Q: What chemical problem does this site pose for a binder?

A: The target is a PRC-barrel domain containing protein from Halobacteriales, possibly one domain of it. The site spans strands and loops rich in aspartate and glutamate, mixed with arginine, glycine and valine. A nanobody has to cover this surface without leaving charged groups buried and unpaired. The structures and binding effects described here are plausible, but all are computed and none is measured.

Q: These are the sequences, each numbered sequentially rather than by an antibody scheme.

Target: MASDANITESDEGKNVVGSGGNDIGRVVEVSGGQAHVEPDPDISDTVMSKLGWGSRSEDSFPLDESDIDTVTDNEIRLRSL

Starting nanobody: QVQLQESGGGLVQAGGSLRLSCTASGRTFRVYDIGWFRQAPGKEREFVATVNSNGGSTDYADSVKGRFTISRDNAKNTVYLQMNSLKPEDTAVYYCAARIFSSSNSPGRFRYWGQGTQVTVSS

Folding the sequences together gives this model.
């Protein structure tokens, strides 16, 4: 079953937050219906690892739809972070 | 992956005006908050003004409030700093910078930086 998160270019610029409201990053691009997130500069290596985001060479990472809980007008909230 | 280019610097008499521009290339400009900073010789880089990504919120250093106005034109990927009533103490290299969060105007929160443009205000 595919998540119908319905990510579009209108979601660019939204903050990405964990389930407790902690800052994860910001959507800097949507391509092919997938959000690409620039991580908060203070994001922990543990959170990066849980999202499958490598710590090298890249300044943005694809956000897996399976990690998304809700998409609101202002933010994308993740399930378990 | 965003590159910033400042322009509009120069020499101006005290009391005069200048308009600086910051033009972006690369990743979509509209997703970033944009700020202006300045650095005089021998001093630390200081915050001047910011405009958030949605364009609805601005902030200014106390030293420039009422004299400087920041604005953005996302269709042109450009942010402007209108500087009026210039004083010799405004002399500095002005930098534009981009960040993804608006919680702090500290330079350390800004990831991408331009090369700077010189503003010199003569008395």
């Amino acid at each position: 079953m595919a998540s119908d998160a319905n990510i579009t270019e209108s979601d660019e610029g939204k903050n990405v937050v964990g389930s407790g409201g902690n800052d994860i990053g910001r959507v800097v691009e949507v391509s092919g219906g997938q959000a690409h997130v620039e991580p908060d500069p203070d994001i922990s290596d543990t959170v990066m690892s849980k999202l499958g985001w490598g710590s090298r060479s890249e300044d943005s990472f694809p956000l897996d739809e399976s990690d998304i809980d809700t998409v609101t007008d202002n933010e994308i909230r993740l399930r378990s972070l | 992956q965003v590159q910033l280019q400042e322009s509009g610097g120069g020499l101006v008499q005290a009391g005069g005006s200048l308009r600086l521009s910051c033009t972006a290339s690369g990743r979509t400009f509209r997703v970033y908050d944009i700020g202006w900073f300045r650095q005089a010789p021998g001093k630390e880089r200081e915050f001047v003004a910011t405009v958030n990504s949605n364009g609805g919120s601005t902030d200014y250093a106390d030293s420039v409030k009422g004299r400087f106005t920041i604005s953005r034109d996302n269709a042109k990927n450009t942010v402007y700093l209108q500087m009026n009533s210039l004083k010799p103490e405004d002399t500095a290299v002005y930098y534009c910078a981009a960040r993804i969060f608006s919680s702090s105007n500290s330079p350390g929160r800004f990831r991408y930086w331009g090369q700077g443009t010189q503003v010199t205000v003569s008395s």

Each candidate is compared with the parent sequence, the best design so far. What does valine in place of the binder's Arg30, in CDR1, do?

A: The starting nanobody has no reliable modelled placement, so Arg30 has no known partners. The change is predicted to impair binding and is dropped. The candidate cannot be placed either, though losing a positive charge may be unhelpful against an acidic target.

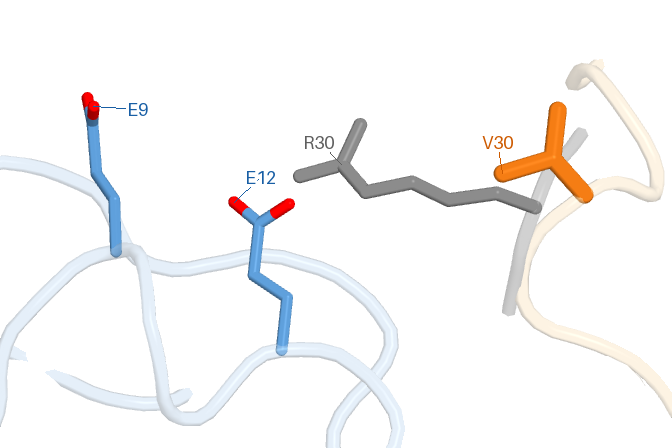
Valine in place of Arg30 near target Glu9 and Glu12, with the old side chain gray, the new one orange and target residues blue. Here and below, any dashes link polar atoms that lie close in one sampled model; some don't hold up in repeat predictions, and the text doesn't count them.

Q: What about arginine in place of Thr28 in CDR1, with asparagine in place of Phe101 and histidine in place of Tyr112 in CDR3?

A: None has defined contacts in the parent sequence. The set is predicted to be tolerated, scoring about level, and is not kept. Arg28 forms a salt bridge with target Glu12, His112 hydrogen-bonds to Glu38, and Asn101 only grazes the surface. These contacts bring no clear net gain.

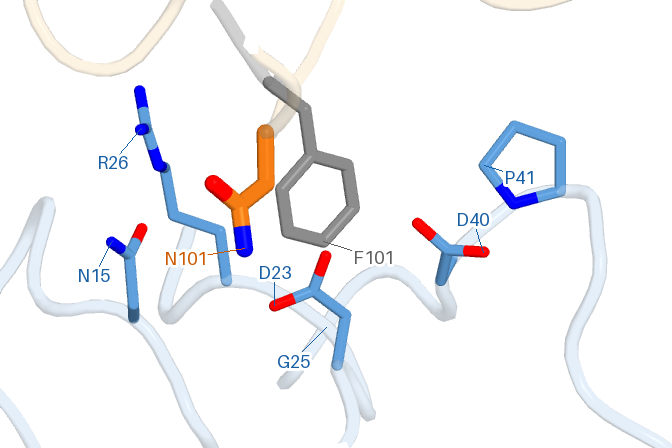
Asparagine in place of Phe101, with target Asn15, Asp23, Gly25, Arg26, Asp40 and Pro41.

Q: And phenylalanine in place of Tyr112, alone?

A: Tyr112 still has no assigned partner. This candidate scores below the parent sequence. It loses only a hydroxyl, which may be a useful hydrogen-bond donor, but there is no dependable complex to confirm that.

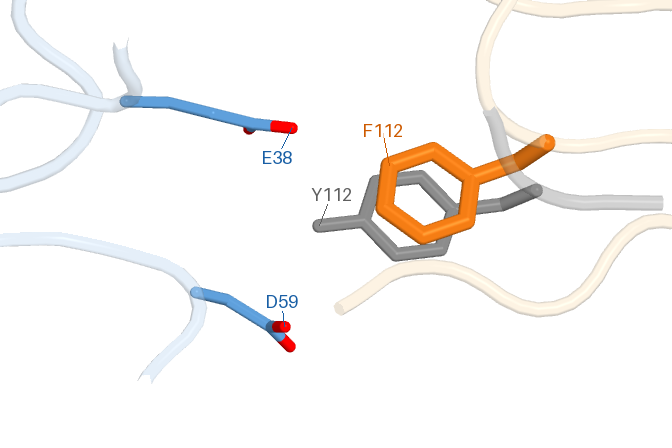
Phenylalanine in place of Tyr112, with target Glu38 and Asp59.

Q: How does tryptophan in place of Ser53, in CDR2, fare?

A: The serine's contacts are likewise unknown. The change is predicted to improve binding and enters the parent sequence. The nanobody now takes a defined position, with Trp53 against target Gly13 and Lys14. Glycine leaves the backbone exposed, which probably suits a broad, flat ring.

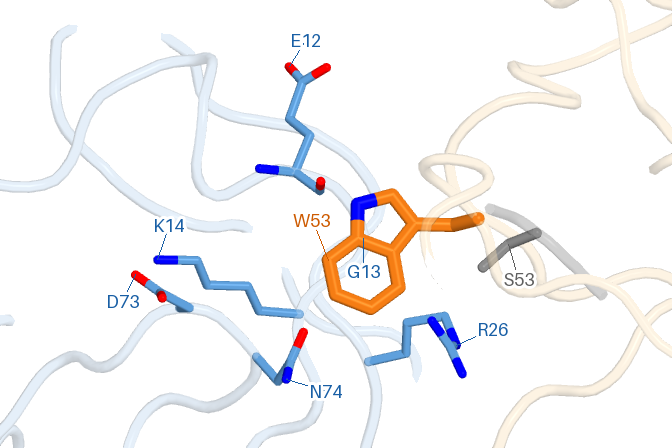
Tryptophan in place of Ser53, with target Glu12, Gly13, Lys14 and Arg26.

Q: What follows from phenylalanine in place of Val31, methionine in place of Phe101 and asparagine in place of Arg111?

A: Val31, in CDR1, touches target Glu12, Gly13 and Val28, and its backbone hydrogen-bonds to Arg26. In CDR3, Phe101 rests on Asp40 and Pro41, while Arg111 pairs with Glu38. The combination is predicted to be damaging and is discarded. The placement becomes uncertain, and no single change can be blamed.

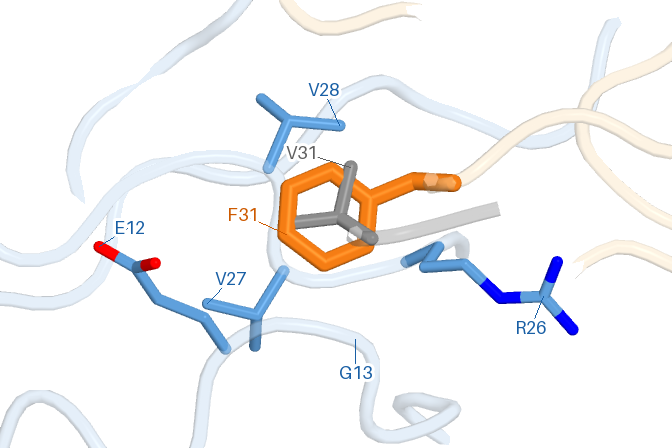
Phenylalanine in place of Val31, with target Glu12, Gly13, Arg26 and Val28.

Q: Suppose the same Met101 and Asn111 come with tyrosine in place of Thr28?

A: Thr28 has no steady contact, while Phe101 and Arg111 sit as just described. This candidate scores far above the parent sequence, and all three changes are carried forward. Tyr28 lies against target Val28, Met101 stretches across Asn15, Asp23, Gly25 and Asp40, and Asn111 brushes Pro41. Elsewhere, binder Arg27 pairs with Glu29, Tyr32 shifts from Val28 to Glu38, and the Ile100 backbone bonds to Asn15. Better seating of both loops may outweigh the lost salt bridge, but the credit belongs to the set.

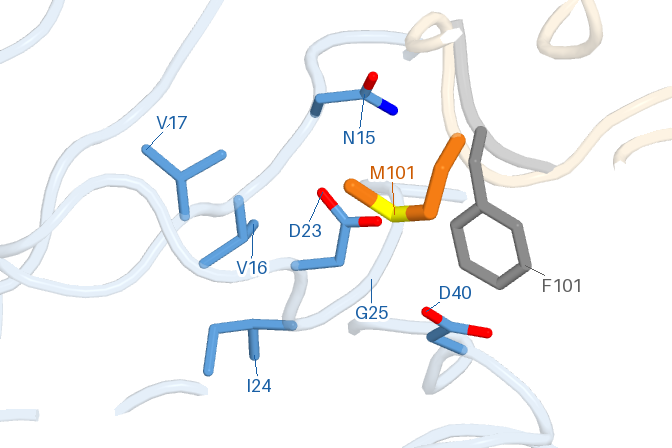
Methionine in place of Phe101, with target Asn15, Asp23, Gly25 and Asp40.

Q: What happens with histidine in place of Tyr32, in CDR1?

A: Tyr32 both leans on target Glu38 and hydrogen-bonds to it. The change is predicted to impair binding severely, so tyrosine stays. His32 keeps the hydrogen bond but not the packing, and binder Trp53 and Ser102 also lose contacts. The larger ring probably helps position the neighbouring loops.

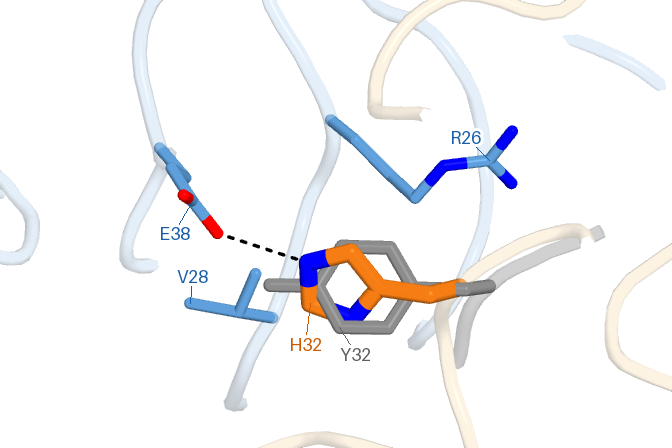
Histidine in place of Tyr32, with target Arg26, Val28 and Glu38.

Q: And glutamine in place of Ile100, in CDR3?

A: Ile100 fits against target Gly25, Glu38 and Pro41, with backbone hydrogen bonds to Asn15 and Arg26. The candidate scores far below the parent sequence and has no trustworthy placement. A flexible polar side chain may fail to supply the compact packing that supports those backbone bonds.

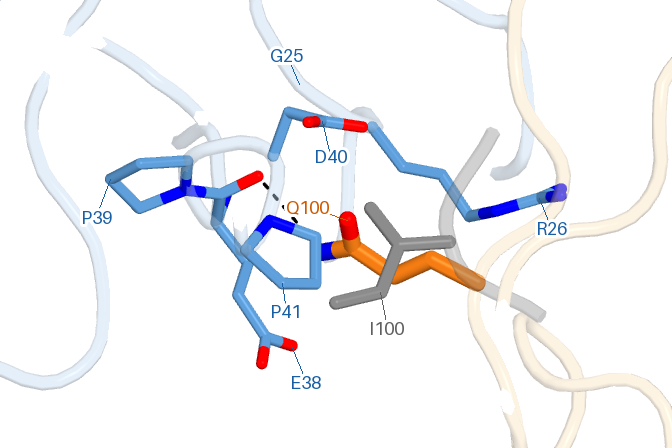
Glutamine in place of Ile100, with target Gly25, Arg26, Glu38 and Pro41.

Q: What of arginine in place of Tyr32, leucine in place of Asp33 and lysine in place of Arg109?

A: Tyr32 holds target Glu38, its neighbour Asp33 pairs with Arg26, and Arg109 in CDR3 forms salt bridges with Asp23, Asp40 and Asp42. Together the changes are predicted to be highly damaging, and are rejected. No clear complex emerges. Lysine keeps the charge but generally bridges several carboxylates less readily than arginine, although any of the three changes could be responsible.

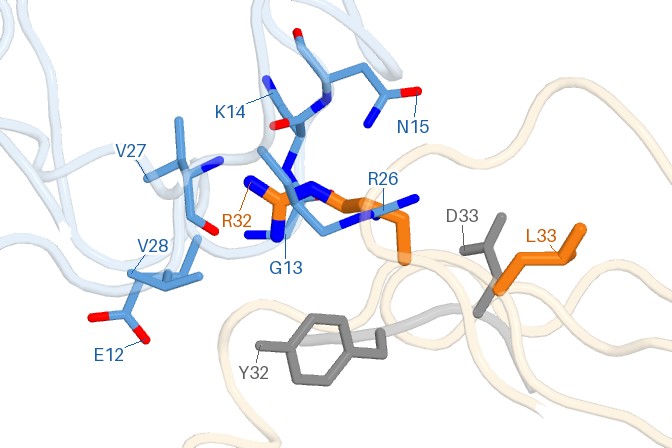
Arginine in place of Tyr32 and leucine in place of Asp33, laid onto the earlier design's pose near target Asn15, Arg26 and Val28.

Q: How about tyrosine in place of Ser102, in CDR3?

A: Ser102 hydrogen-bonds to target Asn15 and Arg26, and its backbone also bonds to Asn15. The change is predicted to impair binding greatly, so serine remains. Tyr102 keeps only the backbone bond, and binder Ile100 loses Asn15 and Gly25. Despite a few new contacts elsewhere, the ring seems too bulky for this close approach.

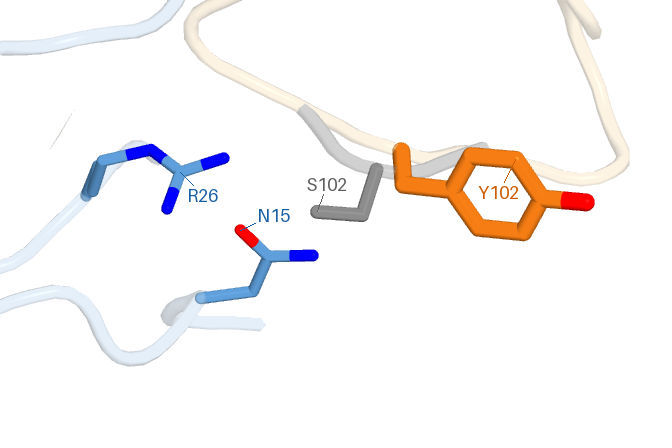
Tyrosine in place of Ser102, with target Asn15 and Arg26.

Q: Consider threonine in place of Tyr28, arginine in place of Trp53 and valine in place of Pro107.

A: Tyr28 covers target Val28. Trp53 touches Gly13, Lys14 and Asn74 and hydrogen-bonds to the Glu12 backbone, while Pro107 in CDR3 has no stable contact. The candidate falls far below the parent sequence and cannot be placed with confidence. Removing two contacting rings is a likely cause, though losing proline could also loosen the loop.

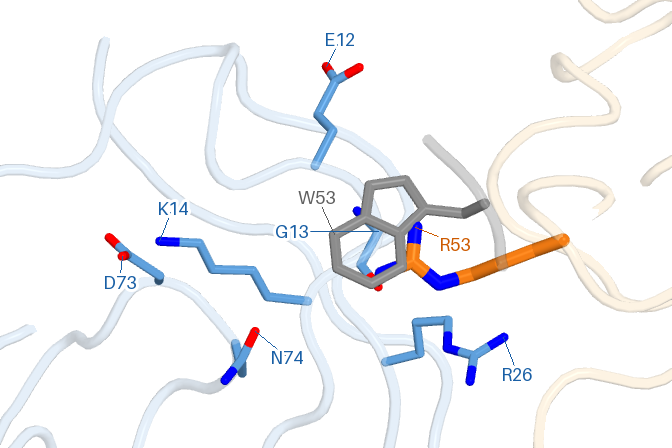
Arginine in place of Trp53, with target Glu12, Gly13, Lys14 and Asn74.

Q: What does glutamine in place of Trp53 do by itself?

A: It replaces that same ring over target Gly13, Lys14 and Asn74. This is predicted to be very damaging, and tryptophan is retained. Gln53 hydrogen-bonds to the Gly13 backbone, but the packing disappears, as do the bonds from binder Ile100 and Ser102 to Asn15. One hydrogen bond apparently cannot substitute for the ring's broad surface.

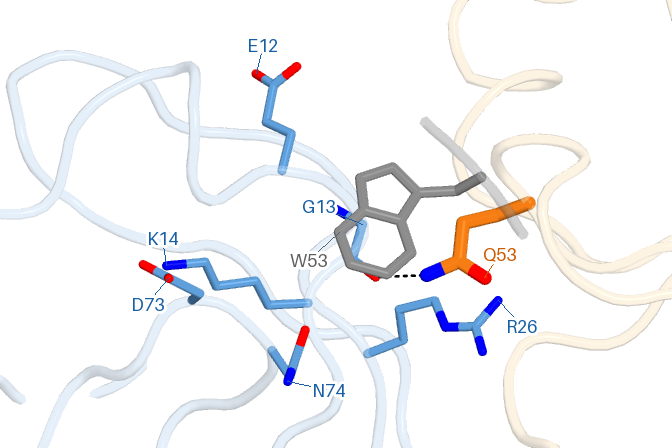
Glutamine in place of Trp53, with target Glu12, Gly13, Lys14 and Asn74.

Q: And threonine in place of Met101?

A: Met101 spans target Asn15, Asp23, Gly25 and Asp40. The candidate scores far below the parent sequence, and its placement is unresolved. Short, branched threonine probably cannot follow the surface as methionine does.

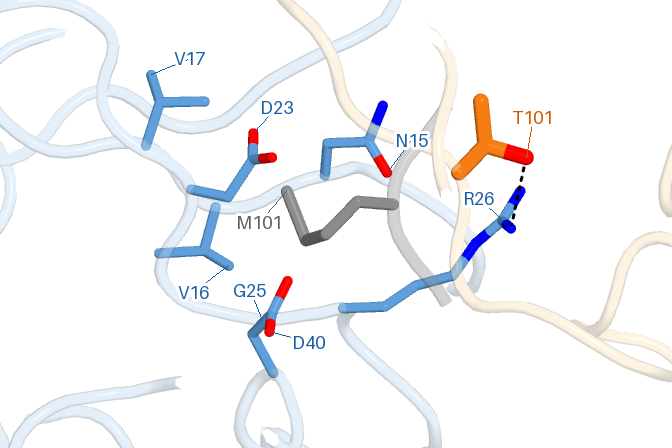
Threonine in place of Met101, with target Asn15, Asp23, Gly25 and Asp40.

Q: What about phenylalanine in place of Tyr28, leucine in place of Ile100 and proline in place of Tyr112?

A: Tyr28 meets target Val28, Ile100 sits by Gly25, Glu38 and Pro41, and Tyr112 hydrogen-bonds to Glu38. The set is predicted to impair binding sharply and is dropped. No reliable complex remains to separate the effects. Two changes look conservative, but proline removes a hydrogen-bonding side chain and constrains the backbone.

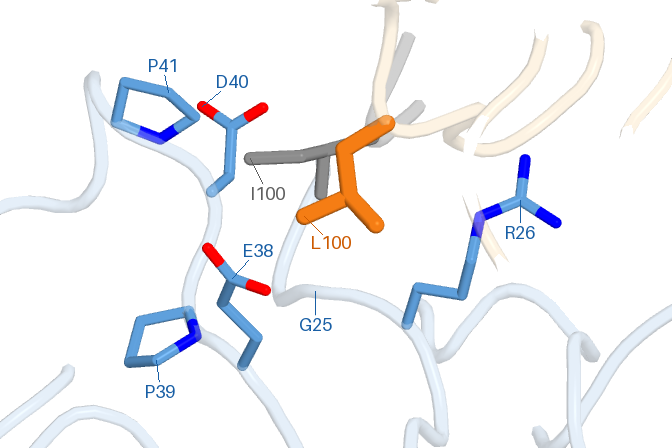
Leucine in place of Ile100, with target Gly25, Arg26, Glu38 and Pro41.

Q: How does phenylalanine in place of Val31 fare alone, in the current parent sequence?

A: Val31 still touches target Glu12, Gly13 and Val28, with a backbone bond to Arg26. The change is predicted to be advantageous and is adopted. Phe31 keeps those contacts and also lies against Arg26, plausibly covering more of the strand. Binder Gln1 gains hydrogen bonds, while the Asp33 salt bridge and some Trp53 and Ile100 contacts are lost. The earlier candidate with Phe31, Met101 and Asn111 differs from this one only in having Thr28, which suggests that Tyr28 matters in this combination.

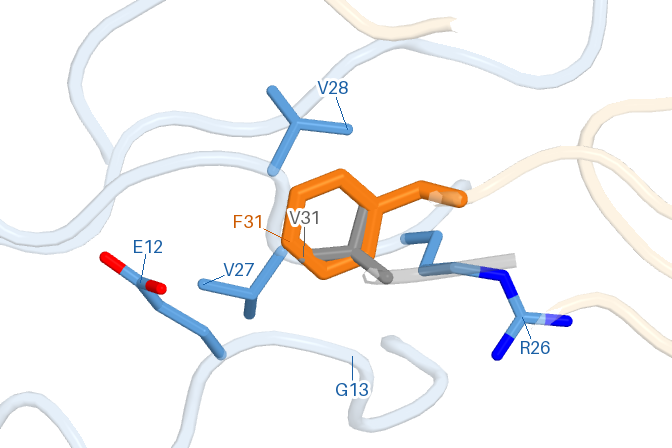
Phenylalanine in place of Val31, with target Glu12, Gly13, Arg26 and Val28.

Q: And tyrosine in place of Phe31, leucine in place of Met101 and glycine in place of Ser104?

A: Phe31 and Met101 sit as described, and Ser104 in CDR3 hydrogen-bonds to target Asp23 through side chain and backbone. This candidate scores far below the parent sequence and is not kept. Tyr31 adds a hydrogen bond to Glu12, but Leu101 misses Asn15 and Gly104 releases Asp23. Binder Arg30 and Arg109 also lose salt bridges. Those losses probably outweigh the new bond, though the changes are not separable.

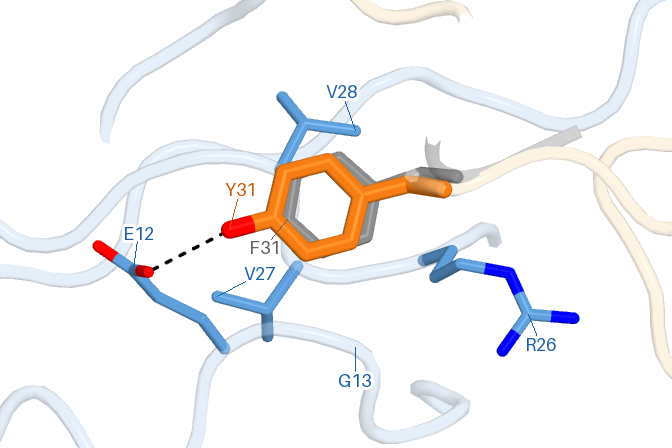
Tyrosine in place of Phe31, with target Glu12, Gly13, Arg26 and Val28.

Q: Which design is best overall?

A: The one carrying Tyr28, Phe31, Trp53, Met101 and Asn111. It scores far above the starting nanobody and has a confidently modelled interface.

Final nanobody: QVQLQESGGGLVQAGGSLRLSCTASGRYFRFYDIGWFRQAPGKEREFVATVNWNGGSTDYADSVKGRFTISRDNAKNTVYLQMNSLKPEDTAVYYCAARIMSSSNSPGRFNYWGQGTQVTVSS

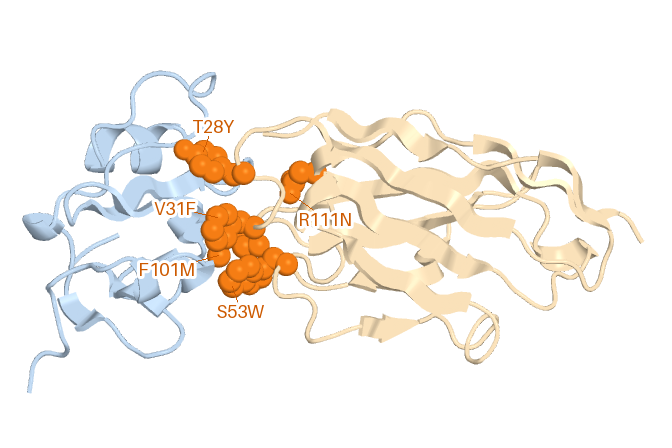
The whole final complex, with the target pale blue, the binder pale orange and side chains that differ from the start as orange spheres.

Q: What does this target want from a binder?

A: The predictions favor broad side chains over the strands, supported by polar contacts around them. Binder Trp53 and Phe31 cover target Gly13 and Arg26, Tyr32 holds Glu38, and Tyr28 lies on Val28 while hydrogen-bonding to Glu29 and Ser60. In CDR3, they favor compact, nonpolar Ile100 with its backbone bonded to Arg26, long, flexible Met101 across Gly25, and a small serine at 102.

The modelled acidic rim pairs with arginines: binder Arg27 with Glu29, Arg30 with Glu12, and Arg109 with Asp40 and Asp42. Ser104 bonds to Asp23, and Asn111 and Tyr112 rest on Pro41, although most of these outer contacts are not tested singly.

The predictions disfavor smaller or more polar replacements at binder positions 32, 53, 100 and 101, and a bulky ring at 102, even when a hydrogen bond survives or a new one forms.